A nanobody against a mycobacterial XRE family regulator

The surface this nanobody covers is a group of helices and neighbouring loops, mixing hydrophobic side chains with acidic ones. It belongs to an XRE family transcriptional regulator from Mycobacteriaceae.

Target sequence: MTTTHAPTHAPADFAPIHPGEILLTEFLEPLGITQYRIAKAIGVPARRINEIVHGKRAITADTALRLSRALGLSDMFWVNMQAQYDADIARDHLAARLDAINNMVPINSGD

Starting nanobody: QVQLQESGGGLVQPGGSLRLSCAASGTISSRSLLGWYRQAPGKERELVASIYSESVIYYAESVEGRFTISRDNVKNTLYLQMNSLKPEDTAMYYCRDYSSDSWGQGTQVTVSS

The predicted pose of the binder on its target:
């Protein structure tokens, strides 16, 4: 039984959820699939799955496709979830710096 | 604190359709995974579908191709369109907001001739 529910530095109600937490709590645990079994089924080292579910490793595209196939998900499920997580983390880090970037694309000026 | 309320359940014949709604009392975070779960008598609650965004959607194998999950962030509402319903879809259906760990009270779906 693995718990990874306590992100070290995230805000309480709006912290992005690491995809590994979703993998563990919404798929592996309810389906009764151990980390070893999913790692073996998709041909990756068990340590990679362990690091993912503990929020220590991103789900790369290679691993994402393998996980999606094994769990009956669309090929892009984990790819997109990881991308959204990374963007949310970056957005929180960048905050005001993003607001300071001016749009370089002209609004229709009658040209 | 978000409170969730399901509606749209009912009795339907095999092959029929229902649309479930889940209304939230407050703003649902755009960063939250939302899901529909179901529990038939004597069985464990199971995940039916979940949605993070329009490009990040999960369906259980037993419902894929028949059910469609969607969310309306303006209305703070989660939906489940259920088509081609079968007797084995009979269950109490619950919505969940993962980030607030909130569950609805459930709405009964019964598929019987």
């Amino acid at each position: 039984m693995t718990t990874t529910h306590a992100p070290t530095h995230a805000p309480a109600d709006f912290a992005p959820i690491h995809p590994g937490e979703i993998l563990l709590t919404e798929f592996l645990e309810p389906l009764g699939i151990t980390q070893y079994r999913i790692a073996k089924a998709i041909g990756v080292p068990a340590r990679r799955i362990n690091e993912i579910v503990h929020g220590k490793r991103a789900i790369t595209a290679d691993t994402a496709l393998r996980l999606s196939r094994a769990l009956g998900l669309s090929d892009m499920f984990w790819v997109n979830m990881q991308a959204q997580y990374d963007a949310d983390i970056a957005r929180d880090h960048l905050a005001a710096r993003l607001d300071a970037i001016n749009n370089m694309v002209p609004i229709n000026s009658g040209d | 604190q978000v409170q969730l309320q399901e509606s749209g359940g009912g009795l339907v014949q095999p092959g029929g359709s229902l649309r479930l709604s889940c209304a939230a009392s407050g703003t649902i975070s755009s960063r939250s995974l939302l899901g529909w779960y179901r529990q038939a008598p004597g069985k464990e609650r199971e995940l039916v579908a979940s949605i993070y965004s329009e490009s990040v959607i999960y369906y259980a194998e037993s419902v894929e191709g028949r059910f469609t999950i969607s969310r309306d962030n303006v209305k703070n509402t989660l939906y489940l369109q259920m088509n081609s319903l079968k007797p084995e879809d009979t269950a109490m259906y619950y919505c969940r907001d993962y980030s607030s760990d909130s569950w609805g009270q459930g709405t009964q779906v019964t598929v019987s001739s």

All structures and effects here come from comparing computed models, with nothing measured. Numbering runs sequentially along each chain, without an antibody scheme. Replacements are always in the nanobody, and each candidate is compared with the parent, the best design so far.

1. What is your verdict on arginine in place of Ser29 (CDR1) with tryptophan in place of Tyr52 (CDR2): help, hindrance or neither? A predicted hindrance. In the parent, Ser29 rests against target Phe14, while Tyr52 touches target Gln84 and hydrogen-bonds to Asp88. The candidate cannot be placed reliably, and either larger side chain might be responsible.

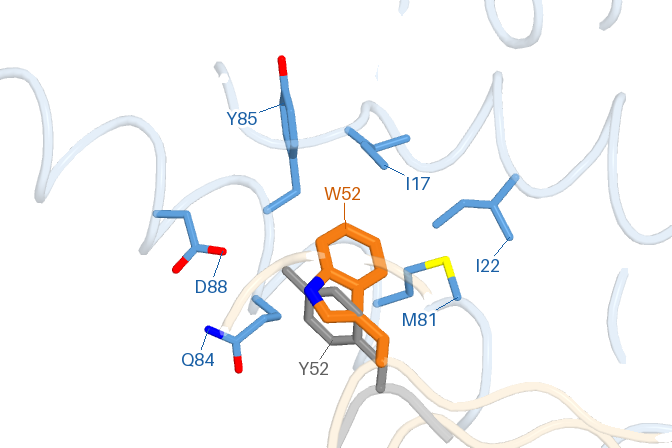
Tryptophan in place of Tyr52 near target Met81, Gln84 and Asp88, with the old side chain gray, the new orange and target residues blue. Throughout, dashed lines are the polar contacts of just the one model drawn; the text counts only contacts that most of the models share.

2. Does leucine in place of Tyr58 (CDR2), with arginine in place of Tyr98 and tyrosine in place of Ser99 (both CDR3), sacrifice binding strength? No, predicted strength improves, and this becomes the parent. Leu58 adds target Phe27 and Phe77 to the old Leu73 contact. Arg98 trades packing on target Ile17 and Ile22 for salt bridges to Glu21 and Glu26. Where serine only grazed target Ile17, Tyr99 lies against Phe14, Ala15 and Ile17 and hydrogen-bonds to the Ala15 backbone. The pose shifts, and any of the three may contribute.

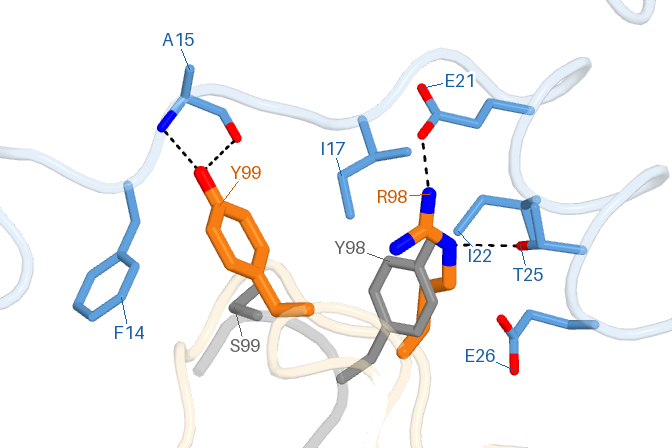
Arginine in place of Tyr98 and tyrosine in place of Ser99, beside target Phe14, Ile17, Glu21 and Glu26.

3. Does glycine in place of Ser53 (CDR2), with lysine in place of Arg96 (CDR3), improve complementarity? Yes, modelled binding improves, and both are kept. Lysine preserves the salt bridge to target Glu26, while glycine gives up a faint touch on Gln84. As the nanobody shifts, its Tyr52 exchanges the hydrogen bond to target Asp88 for one to the Ile17 backbone. Glycine's flexibility may permit this.

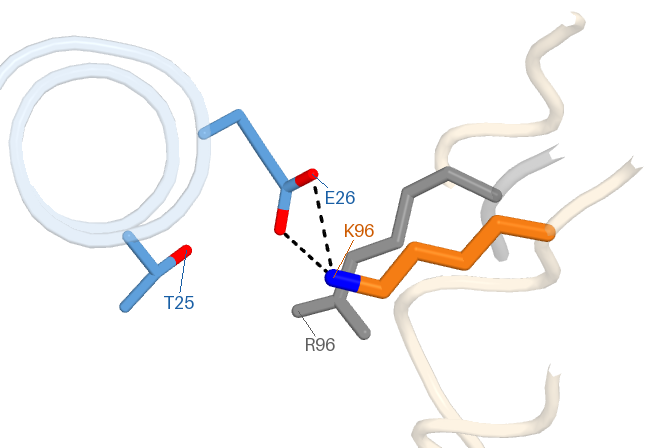
Lysine in place of Arg96, near target Thr25 and Glu26.

4. Would you call lysine in place of Arg31 (CDR1), with isoleucine in place of Tyr52, a gain or a loss? Seemingly a large loss, by prediction, with no dependable pose. Arg31 bridges target Asp88 and Asp92 and hydrogen-bonds to the Phe14 backbone. Lysine keeps the charge but offers fewer hydrogen bonds, and isoleucine lacks tyrosine's ring and hydroxyl. Either could matter.

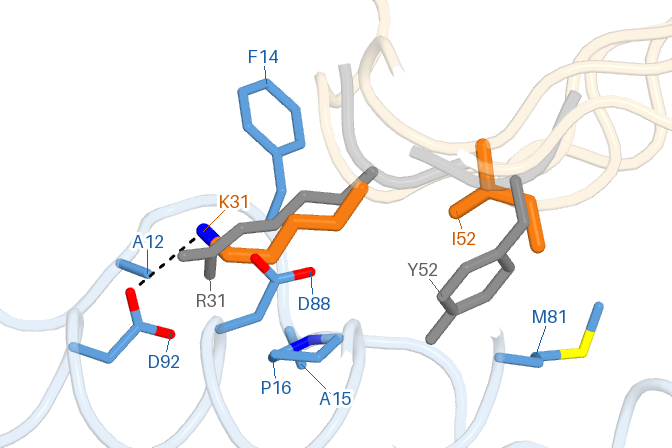
Lysine in place of Arg31 and isoleucine in place of Tyr52, with target Phe14, Met81, Asp88 and Asp92.

5. Could you say whether glycine in place of Glu54 (CDR2) is favourable? Yes, it is computed to be, and it joins the parent. Neither residue holds a lasting target contact, so contacts do not explain the gain. Removing negative charge facing an acidic target, or freeing the loop, might help.

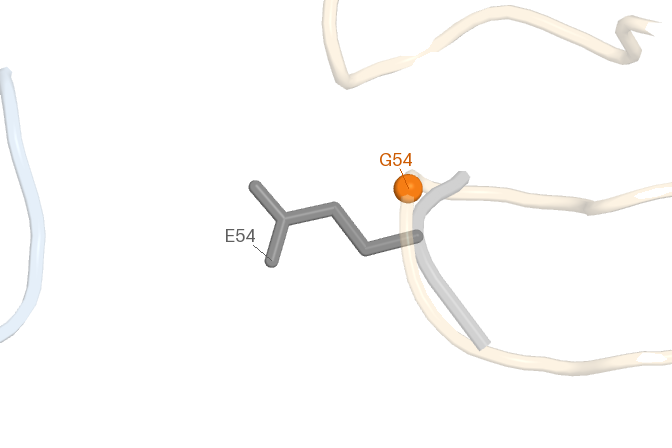
Glycine in place of Glu54, with no target residue close enough to draw.

6. Is isoleucine in place of Arg31, with histidine in place of Arg98, a help or a hindrance? A severe hindrance in the model, which finds no convincing pose. Isoleucine cannot form salt bridges with target Asp88 and Asp92, and the shorter, mostly neutral histidine probably serves Glu21 and Glu26 poorly.

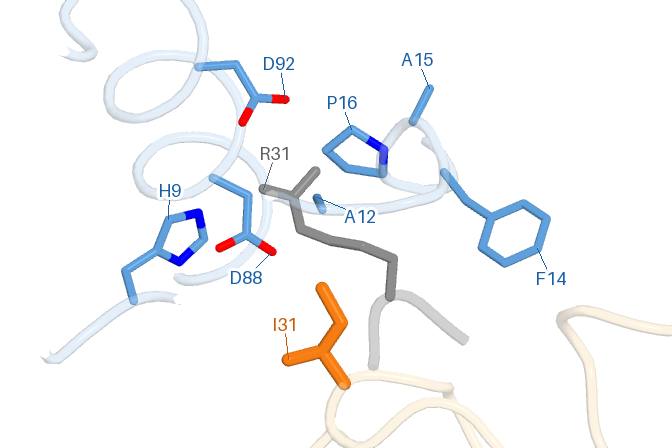
Isoleucine in place of Arg31, laid onto the parent's pose near target Phe14, Asp88 and Asp92.

7. Does threonine in place of Ile57 (CDR2), with arginine in place of Lys96, sacrifice strength? No, expected strength is preserved, though the parent stays. Position 57 has no regular target contact, and either base at 96 pairs with target Glu26.

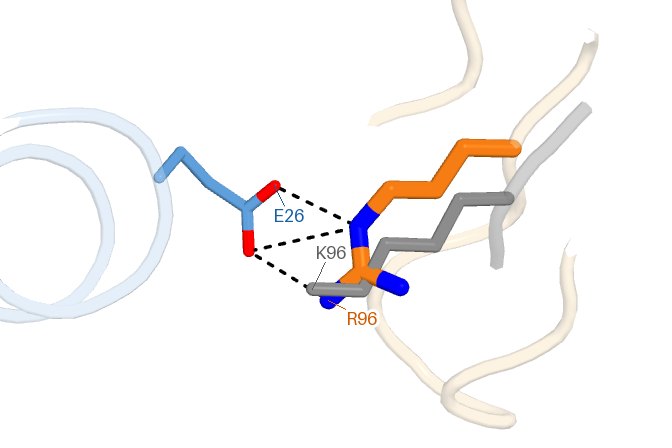
Arginine in place of Lys96, beside target Glu26.

8. Does glutamate in place of Leu58, with methionine in place of Tyr99, improve complementarity? No, predicted binding worsens greatly. Glu58 gains hydrogen bonds to target Ser74, but puts a charge against Leu73 and Phe77, where leucine was packing against Phe77 and Met81. Met99 retains target Phe14 and Ile17 but loses Ala15, including the backbone hydrogen bond. Both changes are plausible costs.

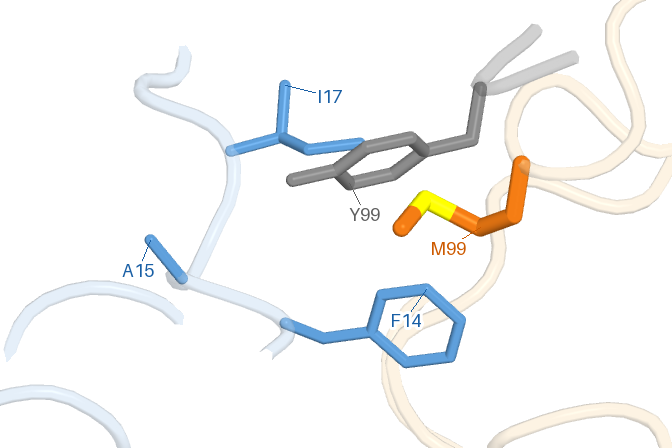
Methionine in place of Tyr99, beside target Phe14, Ala15 and Ile17.

9. Would you kindly judge serine in place of Tyr52, isoleucine in place of Leu58 and tyrosine in place of Arg98: gain or loss? Seemingly a heavy computed loss, with the pose uncertain. Serine is probably too small to cover target Met81, Gln84 and Tyr85, isoleucine reshapes the side chain against Phe77, and tyrosine removes the charge facing Glu21 and Glu26. Their effects cannot be separated.

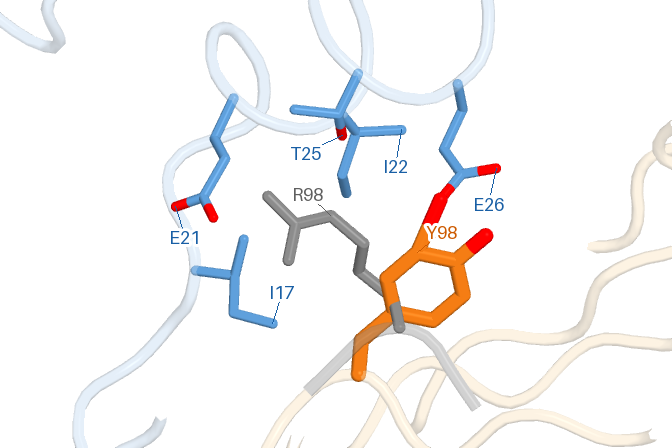
Tyrosine in place of Arg98, near target Glu21, Thr25 and Glu26.

10. Sorry to bother you, but is glutamate in place of Tyr99 favourable? No, it is predicted to be very unfavourable. Of the old contacts with target Phe14, Ala15 and Ile17, only Ile17 remains. The pose moves, and nanobody Tyr37 loses its hydrogen bond to target Glu26. This largely nonpolar patch apparently suits a ring better than a carboxylate.

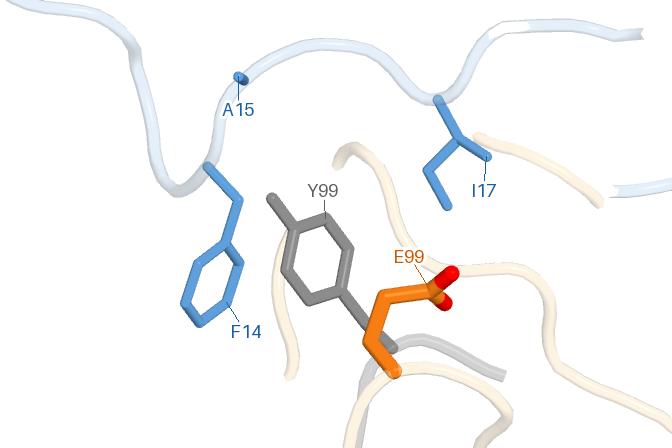
Glutamate in place of Tyr99, beside target Phe14, Ala15 and Ile17.

11. And your verdict on tyrosine in place of Leu58? A modelled hindrance. The restored ring reaches target Phe27 and Leu73 as well as Phe77, but leaves Met81. The nanobody shifts, and its Glu61 loses a backbone hydrogen bond to target Gly72. Leucine seems to allow better seating despite touching fewer residues.

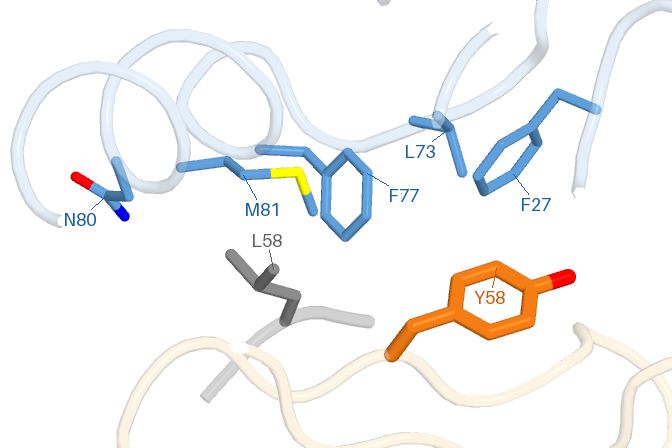
Tyrosine in place of Leu58, among target Phe27, Leu73, Phe77 and Met81.

12. Does arginine in place of Ser30 (CDR1) sacrifice strength? No, predicted strength holds about level, and the parent stays. Neither side chain steadily engages the target, so the added charge appears to find no partner.

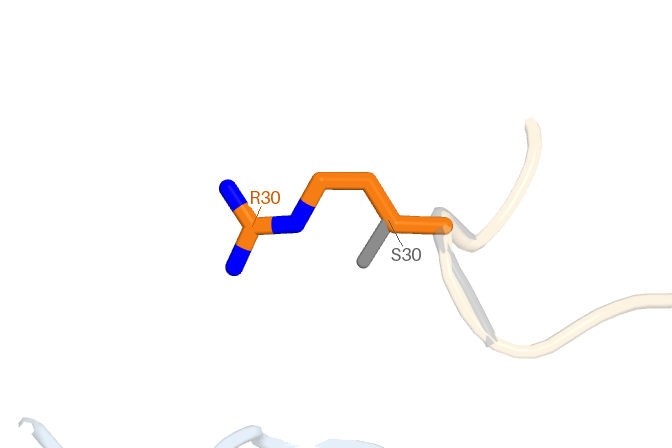
Arginine in place of Ser30, with no target residue within drawing range.

13. Does methionine in place of Arg31, with phenylalanine in place of both Tyr52 and Leu58, improve complementarity? No, computed binding is far worse, and no trustworthy pose emerges. Methionine offers no charge to target Asp88 and Asp92, Phe52 lacks a hydroxyl to offer the target's Ile17 backbone, and Phe58 adds bulk near target Phe77. Any could be costly.

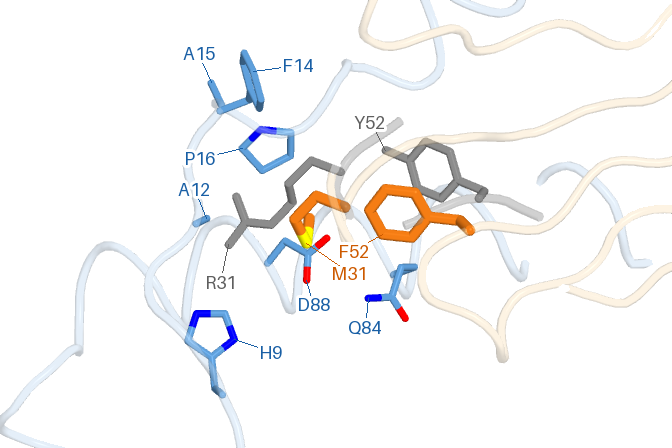
Methionine in place of Arg31 and phenylalanine in place of Tyr52, laid onto the parent's pose near target Phe14, Gln84 and Asp88.

14. Is threonine in place of Ile57, by itself, a gain or a loss? Seemingly a wash in the prediction, so the parent stays. Neither residue has a stable target contact. Together with candidate 7, this suggests that lysine and arginine serve about equally at 96.

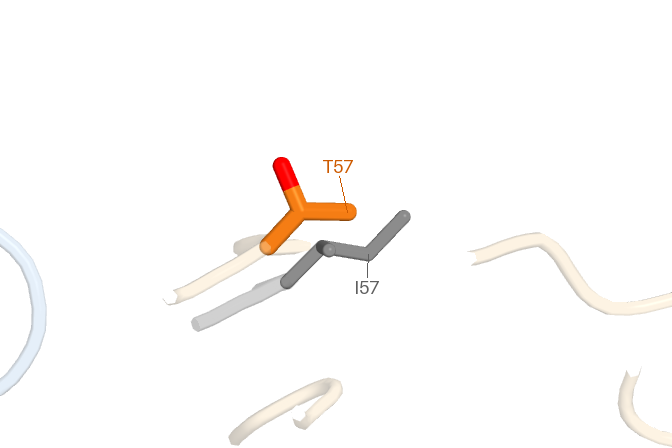
Threonine in place of Ile57, with no target residue near enough to show.

15. Could you say whether valine in place of Ser29, with methionine in place of Tyr52, is favourable? No, it is expected to be strongly unfavourable, and its placement is unresolved. Valine adds bulk beside target Phe14, while methionine probably cannot reproduce tyrosine's flat packing on Met81, Gln84 and Tyr85 or its hydrogen bond to Ile17.

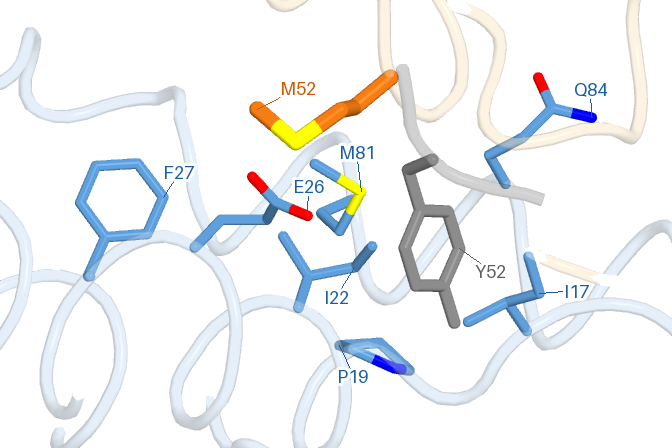
Methionine in place of Tyr52, near target Ile17, Met81 and Gln84.

16. Is leucine in place of Gly53, with threonine in place of Arg98, a help or a hindrance? A major predicted hindrance, with no reliable pose. Leucine may crowd the loop where glycine just brushes target Gln84, and threonine cannot replace the salt bridges to Glu21 and Glu26.

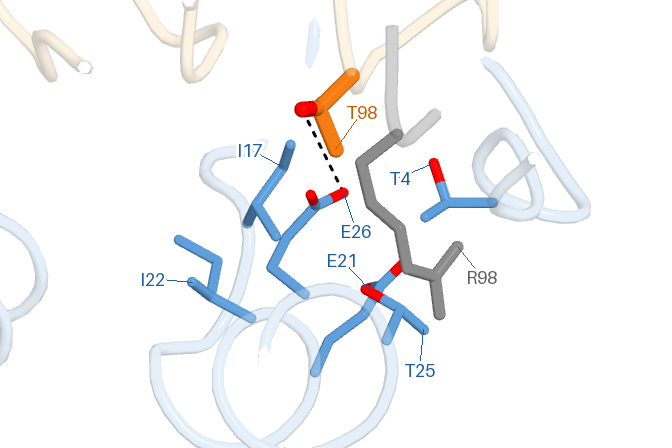
Threonine in place of Arg98, near target Glu21, Thr25 and Glu26.

The best design is candidate 5, carrying Gly53, Gly54, Leu58, Lys96, Arg98 and Tyr99. Its predicted binding is far better than the start's, and its interface is modelled with confidence.

Final nanobody: QVQLQESGGGLVQPGGSLRLSCAASGTISSRSLLGWYRQAPGKERELVASIYGGSVILYAESVEGRFTISRDNVKNTLYLQMNSLKPEDTAMYYCKDRYSDSWGQGTQVTVSS

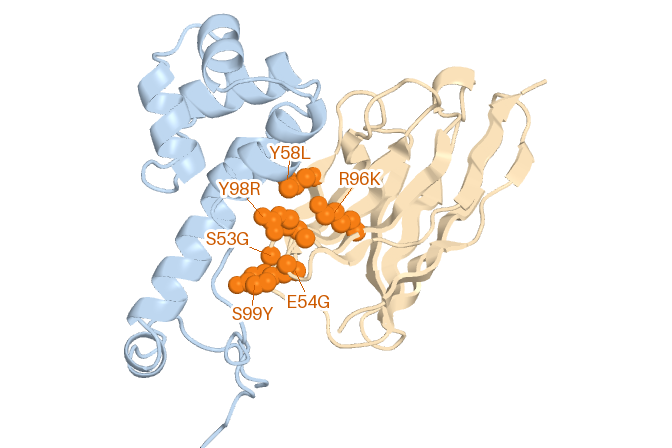
The whole final complex, with the target pale blue, the nanobody pale orange and side chains that differ from the start as orange spheres.

For this target, the predictions favour positive charges at two acidic sites: nanobody Arg31 facing target Asp88 and Asp92, and nanobody Arg98 facing target Glu21 and Glu26, supported by lysine or arginine at 96. They favour tyrosine at 52 and 99, each combining ring packing with a hydrogen bond to target backbone, and leucine at 58 against target Phe77 and Met81. Glycines suit 53 and 54, while 30 and 57 tolerate the replacements tried.

The clearest things to avoid are glutamate at 99 and tyrosine at 58, each predicted to weaken binding on its own. Every candidate that replaces Arg31, Tyr52 or Arg98 also fares worse in the models, though always alongside other replacements, so their individual importance remains an inference.